# Antibody Fv variants against a phage protein

Target, a phage protein: MRDKRIHSELLYDIIGKHIQEEENITPYIEAIYVDMMNIIVVEYTFYNENGTRMLGQYPIGEVI

Starting antibody Fv: VH: QVQLQESGAGLVKPSETLSLTCGVAGGSSTRAFRSWIRQPPGKGLEWIGEIVHGELTKYNPSLKSRVTISVDTSKSQFSLKLSSVTAADTAVYYCARRQIVTHSEDDGTYWGQGTLVTVSS VL: DIQMTQSPSILSASVGDRVTITCRASQSIRKFLAWYQQKPGKAPTLVIYDATNLASGVPSRFSGTESGTEFTLTISSLQPDDFATYYCQQLFFHPRTFGQGTKLEIK

The modelled site lay mostly on the target's strands, with Gln57, Tyr58 and Pro59 within reach of several antibody loops. The heavy chain also met an acidic helical patch at target Glu22 and Glu23. The light chain covered target Tyr33, Asp35 and Glu43, and both chains reached the nonpolar pair Met37 and Ile39.

All structures and changes in binding described here were computed, not measured. Antibody residues are marked heavy or light, and unmarked residues belong to the target. Numbering runs sequentially along each chain and follows no antibody scheme. Each variant was built on, and compared with, the best design so far, called the current lead.

## The CDR-L3 edge and the interface arginines

The light Tyr49His/His94Tyr variant's predicted affinity for the target decreased. In the starting design, light His94 had hydrogen-bonded to Asp35 through both side chain and backbone while resting against Met37 and Ile39. Light Tyr49, in the framework, had only grazed Met54. The variant could not be placed reliably on the target, so the loss could not be traced to either edit.

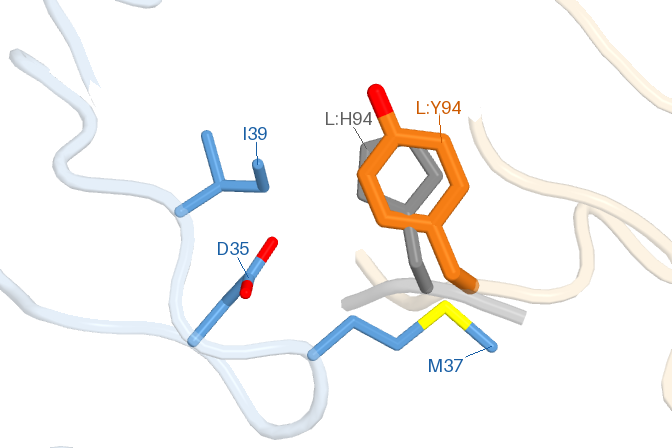
Light His94Tyr beside target Asp35, Met37 and Ile39, with the old side chain in gray, the new one in orange and target residues in blue. Dashes in these pictures mark polar contacts in a single prediction; a bond that most other predictions lack is treated as absent in the text.

The heavy Arg31Tyr/light Asn53Asp variant's computed affinity sank far below that of the current lead. Heavy Arg31 in CDR-H1 had formed salt bridges with Glu22 and Glu23 and a hydrogen bond with Tyr58, whereas light Asn53 had no lasting contact. Tyrosine cannot offer the acidic helix a positive charge. That was a plausible cause, although the edits came together and no dependable pose emerged.

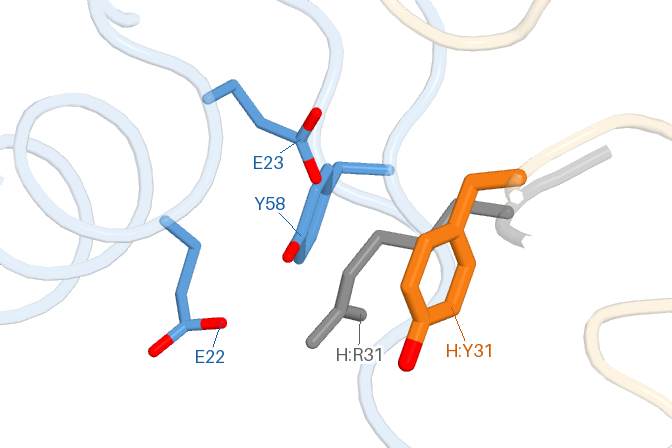
Heavy Arg31Tyr near target Glu22, Glu23 and Tyr58, with the variant laid onto the earlier design's pose.

For heavy Arg98Lys/light Arg96His, the predicted effect was strongly unfavorable for binding. Heavy Arg98 in CDR-H3 had hydrogen-bonded to Gln57, which light Arg96 in CDR-L3 brushed. Lysine keeps the charge but lacks arginine's flat, hydrogen-bonding guanidinium group, and histidine is shorter and mostly neutral. Either might have disturbed the fit around Gln57, but the modelled complex was too uncertain to tell. The starting design remained the lead.

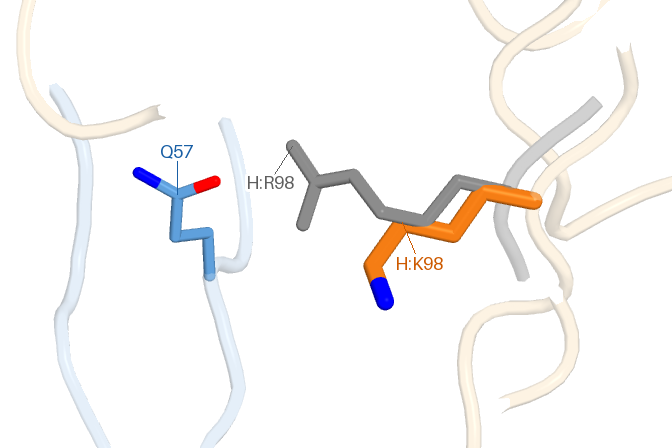
Heavy Arg98Lys beside target Gln57.

## CDR-H3 and CDR-L3 on the target strands

With heavy Ile100Leu, modelled binding improved greatly. The isoleucine in CDR-H3 had lain against Tyr58 and Pro59, with a backbone hydrogen bond to Tyr44, and leucine kept only the Tyr58 contact. Heavy Arg31 traded its Glu22 salt bridge for a bond to that residue's backbone and lost its bond to Tyr58, while heavy His103 released the Glu23 backbone. These contacts did not explain the gain. The variant became the current lead.

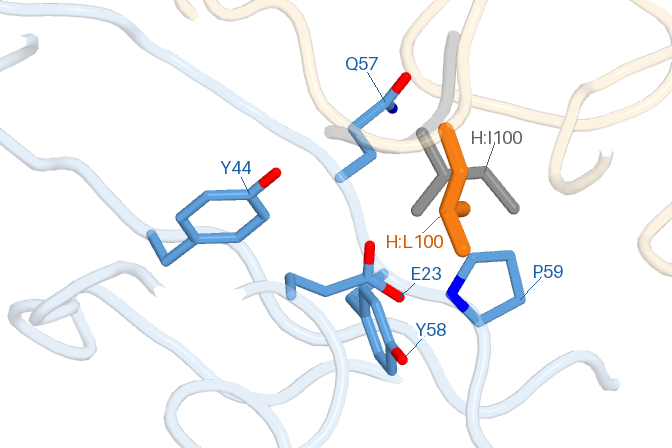
Heavy Ile100Leu among target Glu23, Tyr44, Gln57, Tyr58 and Pro59.

Compared with the current lead, the binder carrying light Leu91Gln/His94Tyr showed a large loss of predicted affinity. The backbone hydrogen bond from light Leu91 to Gln57 gave way to a faint contact. Light Tyr94 lay against Asp35, Met37 and Ile39 but made none of histidine's hydrogen bonds to Asp35. Losing backbone bonds at both positions suggested that CDR-L3 had shifted, and a restored salt bridge between heavy Arg31 and Glu22 apparently did not compensate.

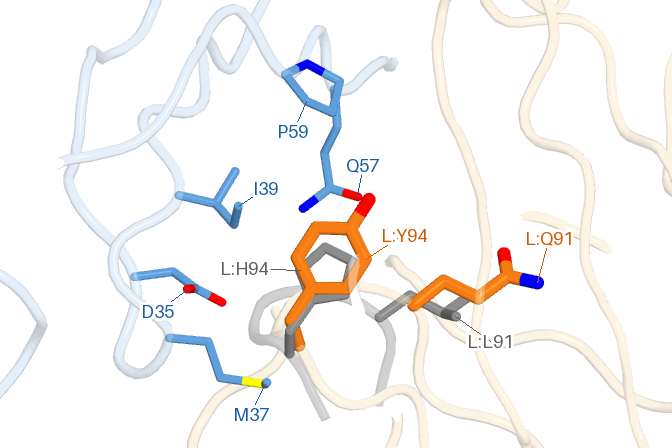
Light Leu91Gln/His94Tyr with target Asp35, Met37, Ile39, Gln57 and Pro59.

Variant light Phe92Tyr/His94Tyr behaved in the predictions as roughly equivalent to the current lead. Light Tyr92 kept the Tyr33 contacts, bonded to Glu43 through its new hydroxyl and added a backbone bond to Gln57. Light Tyr94 retained the backbone bond to Asp35 but lost the side-chain one. Gains and losses may have cancelled, or each may have mattered little. The variant was not carried forward.

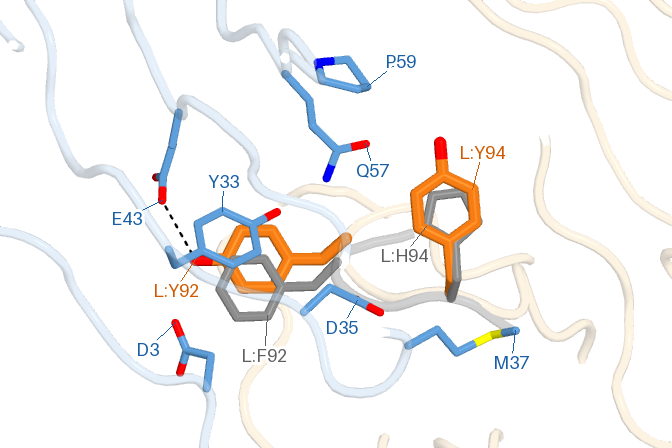
Light Phe92Tyr/His94Tyr with target Tyr33, Asp35, Met37, Glu43 and Gln57.

The heavy Gln99Pro/light Phe92Tyr variant's predicted affinity increased. Light Tyr92 again sat against Tyr33 with backbone bonds to Tyr33 and Gln57, and its hydroxyl now reached both Arg5 and Glu43. Phenylalanine has no group able to engage that charged pair in this way. Heavy position 99 made no lasting target contact before or after, though proline may have stiffened CDR-H3. Neither edit could be credited alone, and both entered the current lead.

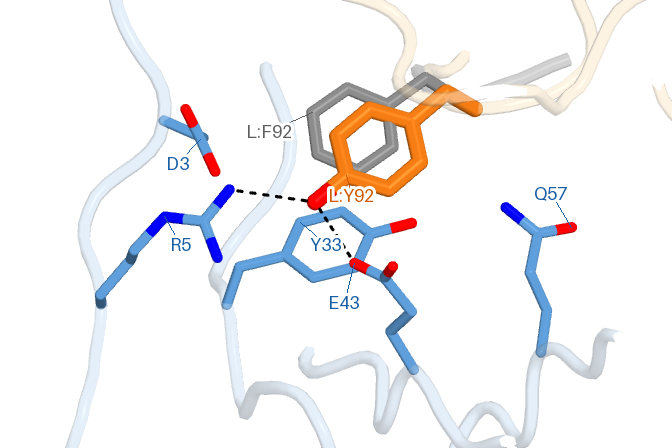
Light Phe92Tyr among target Asp3, Arg5, Tyr33, Glu43 and Gln57.

The heavy Arg98Tyr/light Tyr92Val variant's expected affinity fell far below the current lead's. The edits removed the arginine that bonded to Gln57, together with the ring and hydroxyl that engaged Tyr33, Arg5 and Glu43. A small, nonpolar valine seemed unlikely to fill the tyrosine's role. No trustworthy pose was obtained, however, and each edit's share remained unknown.

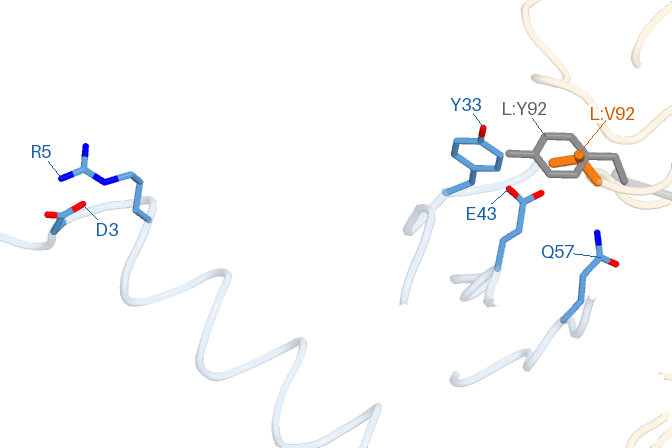
Light Tyr92Val among target Asp3, Arg5, Tyr33, Glu43 and Gln57.

For light His94Tyr alone, the computed effect was about neutral for binding. Tyrosine kept the backbone bond to Asp35 and covered Asp35, Met37 and Ile39, so histidine's side-chain bond appeared dispensable. The edit was not kept. By inference, light Tyr49His and light Leu91Gln were the likelier causes of the earlier losses in which this edit took part, although those variants had been built on different leads.

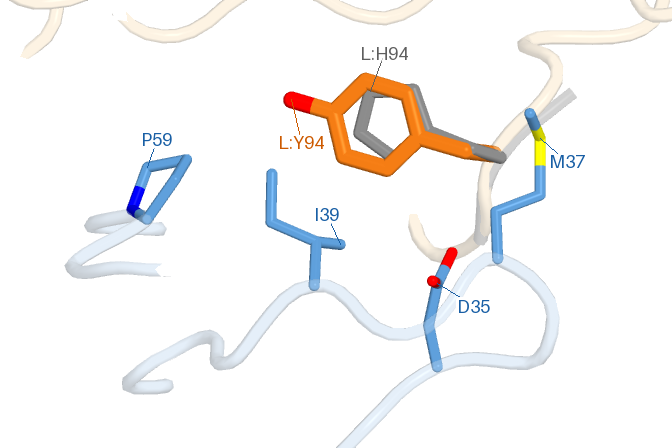
Light His94Tyr beside target Asp35, Met37, Ile39 and Pro59.

## The Met37 patch and the Tyr58 face

With heavy Tyr59Val, predicted binding held about steady. This CDR-H2 position only skimmed Met37 with either side chain, and no contacts changed elsewhere. The aromatic ring therefore seemed to contribute little to the interface. The current lead kept its tyrosine.

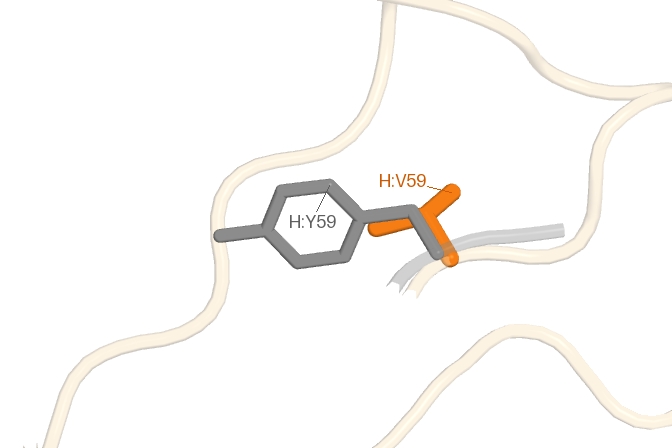
Heavy Tyr59Val, with no target residue close enough to be drawn.

Against the current lead, the binder carrying heavy Leu100Met/light Pro95Val showed a large loss of modelled affinity. Heavy Met100 stayed against Tyr58 and gained a backbone bond to Tyr44. Light Val95 lost proline's contact with Met37, and heavy Lys58 lost its bond to the Met37 backbone and its salt bridge with Glu62. Removing proline may have loosened the CDR-L3 turn beside this patch, but a cost from methionine could not be excluded.

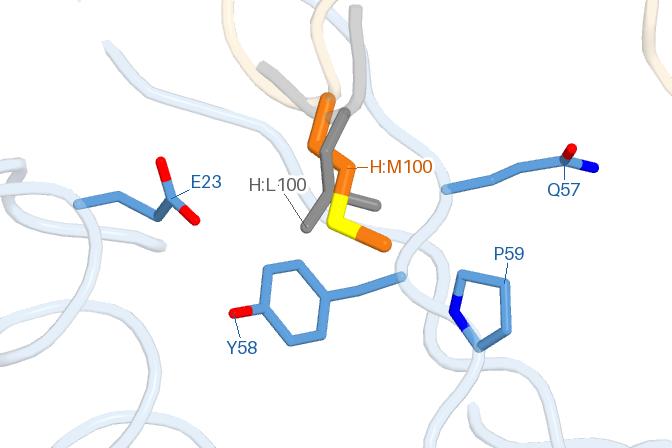
Heavy Leu100Met among target Glu23, Gln57, Tyr58 and Pro59.

Variant heavy Lys58Ile/Leu100Ile behaved in the predictions as an improved binder. Heavy Ile58 gave up lysine's polar links to Glu62 and the Met37 backbone but stayed against Met37 and Ile39, where a wholly nonpolar side chain may fit better. Heavy Ile100 touched Glu23 and Tyr58, and heavy Phe33, heavy His53 and heavy Leu56 gained contacts along Gln57 to Pro59. Since leucine had earlier outranked isoleucine at heavy 100, heavy Ile58 was the likelier contributor, though it was not tested alone. Both edits entered the current lead.

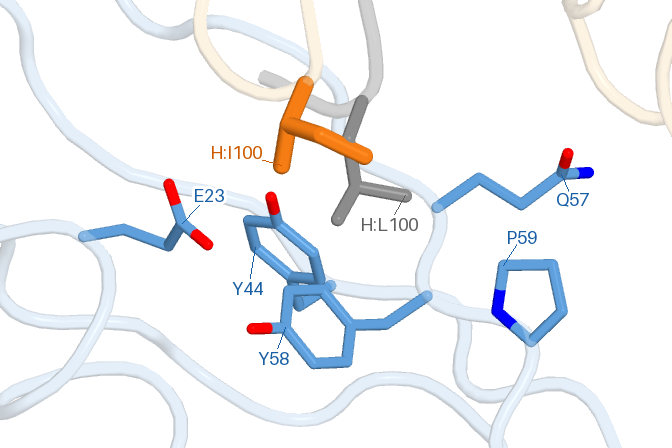
Heavy Leu100Ile among target Glu23, Tyr44, Gln57, Tyr58 and Pro59.

## The surroundings of target Gln57

The heavy Phe33Tyr variant's predicted affinity decreased. The CDR-H1 phenylalanine had rested against Gln57 and Pro59. Tyrosine kept the Pro59 contact and hydrogen-bonded to both the backbone and side chain of Gln57, while heavy Arg98 lost its own bond to that residue. The hydroxyl may have displaced a better partner, which would explain why new hydrogen bonds brought no benefit.

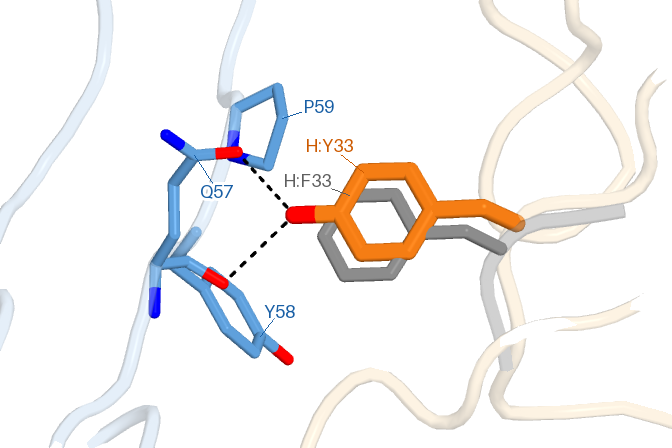
Heavy Phe33Tyr beside target Gln57, Tyr58 and Pro59.

The heavy Arg31Lys/light Arg96Leu variant's computed affinity sank below the current lead's. Heavy Lys31 preserved the salt bridges with Glu22 and Glu23 but not the hydrogen bond to Tyr58. Light Arg96 bonded to Gln57 in this lead, whereas leucine made no lasting contact, and light Tyr92 also lost its backbone bond to Gln57. Either edit could have been responsible, even with the charge beside the helix retained.

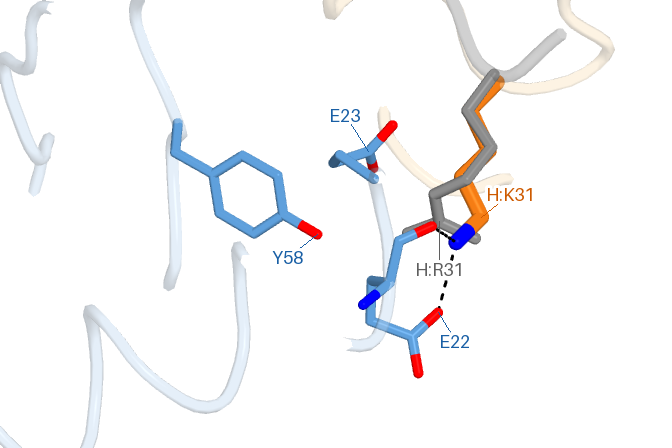
Heavy Arg31Lys beside target Glu22, Glu23 and Tyr58.

For heavy Ile100Met/light Tyr92Ile, the predicted effect was strongly unfavorable for binding. Heavy Met100 kept the Glu23 and Tyr58 contacts and added a backbone bond to Tyr44. Light Ile92 retained only the backbone bond to Gln57, letting go of Arg5, Tyr33 and Glu43. Heavy Arg98 also lost its bond to Gln57, and heavy Arg31 its salt bridge with Glu23. The local losses pointed toward the light edit without isolating it.

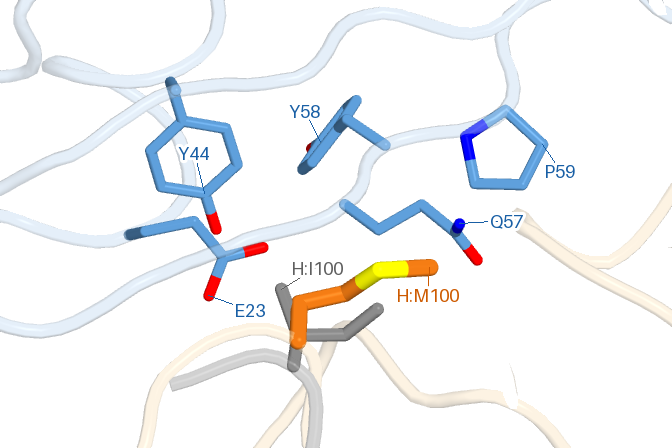
Heavy Ile100Met among target Glu23, Tyr44, Gln57, Tyr58 and Pro59.

With light Arg96Met, modelled binding worsened. Methionine offers much of arginine's length but no side-chain hydrogen-bond donor, and it merely brushed Gln57. The backbone bond from light Tyr92 to Gln57 disappeared too, as it had in the variant with light Leu96. This single edit suggested that the arginine both engaged Gln57 and helped to hold it against CDR-L3.

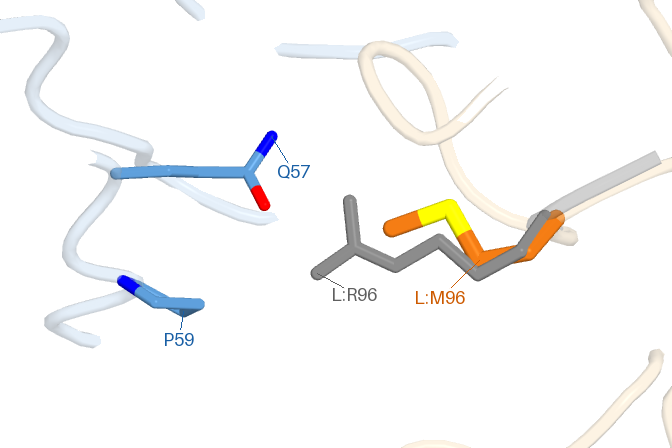
Light Arg96Met beside target Gln57 and Pro59.

Relative to the current lead, the binder carrying heavy Ile58Val/light Tyr92Ile showed a large loss of predicted affinity. Heavy Val58 still reached Met37 and Ile39. Light Ile92 again lost Arg5, Tyr33 and Glu43, and heavy Arg98 again lost its bond to Gln57. The same pattern beside a different companion edit strengthened the inference that a branched aliphatic residue could not replace this tyrosine.

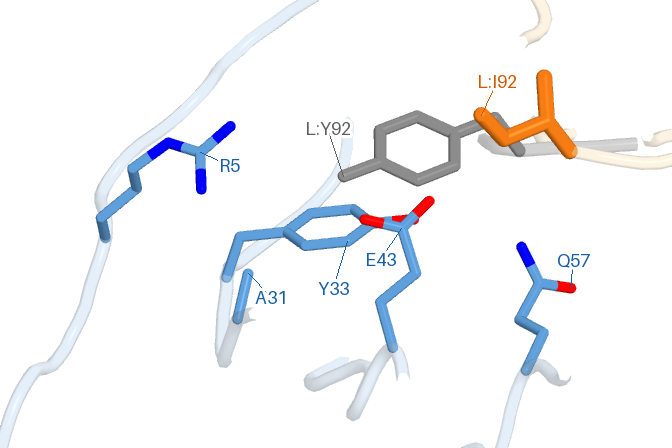
Light Tyr92Ile among target Arg5, Ala31, Tyr33, Glu43 and Gln57.

## CDR-L1 and the target's N terminus

Variant light Gln27Lys was predicted to bind about as well as the current lead. Glutamine had made only glancing contact with Met1, Arg2 and Asp3. Lysine formed a hydrogen bond to the Met1 backbone and a salt bridge with Asp3. At a loop on the edge of the site, such bonds may barely repay the cost of shedding water and restricting motion. The edit was not kept.

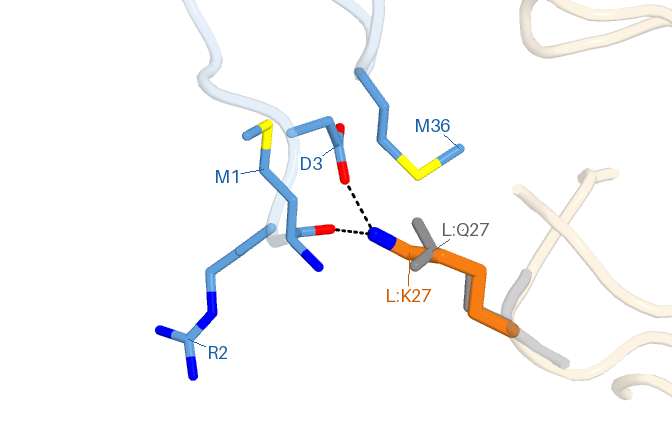
Light Gln27Lys near target Met1, Arg2, Asp3 and Met36.

## The interface as a whole

The best design overall: VH: QVQLQESGAGLVKPSETLSLTCGVAGGSSTRAFRSWIRQPPGKGLEWIGEIVHGELTIYNPSLKSRVTISVDTSKSQFSLKLSSVTAADTAVYYCARRPIVTHSEDDGTYWGQGTLVTVSS VL: DIQMTQSPSILSASVGDRVTITCRASQSIRKFLAWYQQKPGKAPTLVIYDATNLASGVPSRFSGTESGTEFTLTISSLQPDDFATYYCQQLYFHPRTFGQGTKLEIK

This design differed from the start by heavy Lys58Ile/Gln99Pro and light Phe92Tyr, with heavy position 100 having returned to isoleucine. Its predicted binding was far better than that of the starting design, and its interface was modelled with confidence.

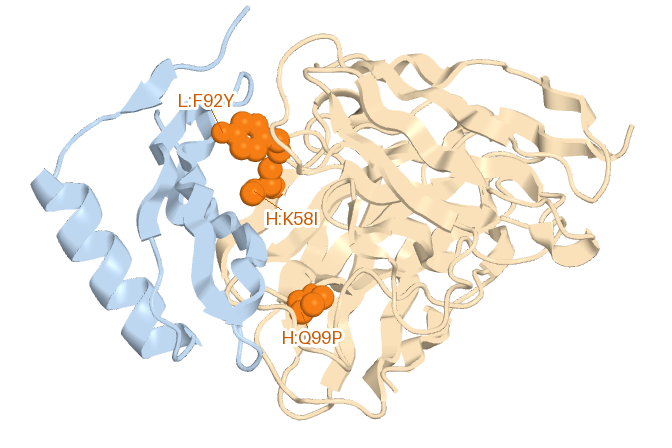
The whole final complex, with the target in pale blue, the binder in pale orange and the side chains that differ from the start as orange spheres.

The predictions favored a binder that surrounded target Gln57, with hydrogen bonds from arginines at heavy 98 and light 96, backbone bonds from light Leu91 and light Tyr92, and a ring without a hydroxyl at heavy 33. At light 92 they favored an aromatic residue against Tyr33, with tyrosine also able to reach Arg5 and Glu43. The acidic helix was best served by heavy Arg31, and Tyr58 by leucine or isoleucine at heavy 100. The Met37 and Ile39 patch suited nonpolar heavy Ile58, with light Pro95 alongside. Heavy Pro99 accompanied a gain without steady target contact, while heavy 59, light 27 and light 94 tolerated the edits tried without benefit.

Single edits argued against tyrosine at heavy 33 and methionine at light 96. Paired edits argued, less directly, against valine or isoleucine at light 92, methionine at heavy 100, and replacing heavy Arg31, heavy Arg98, light Tyr49, light Leu91 or light Pro95. Overall, the predictions favored keeping the arrangement around Gln57 intact over simply adding polar contacts.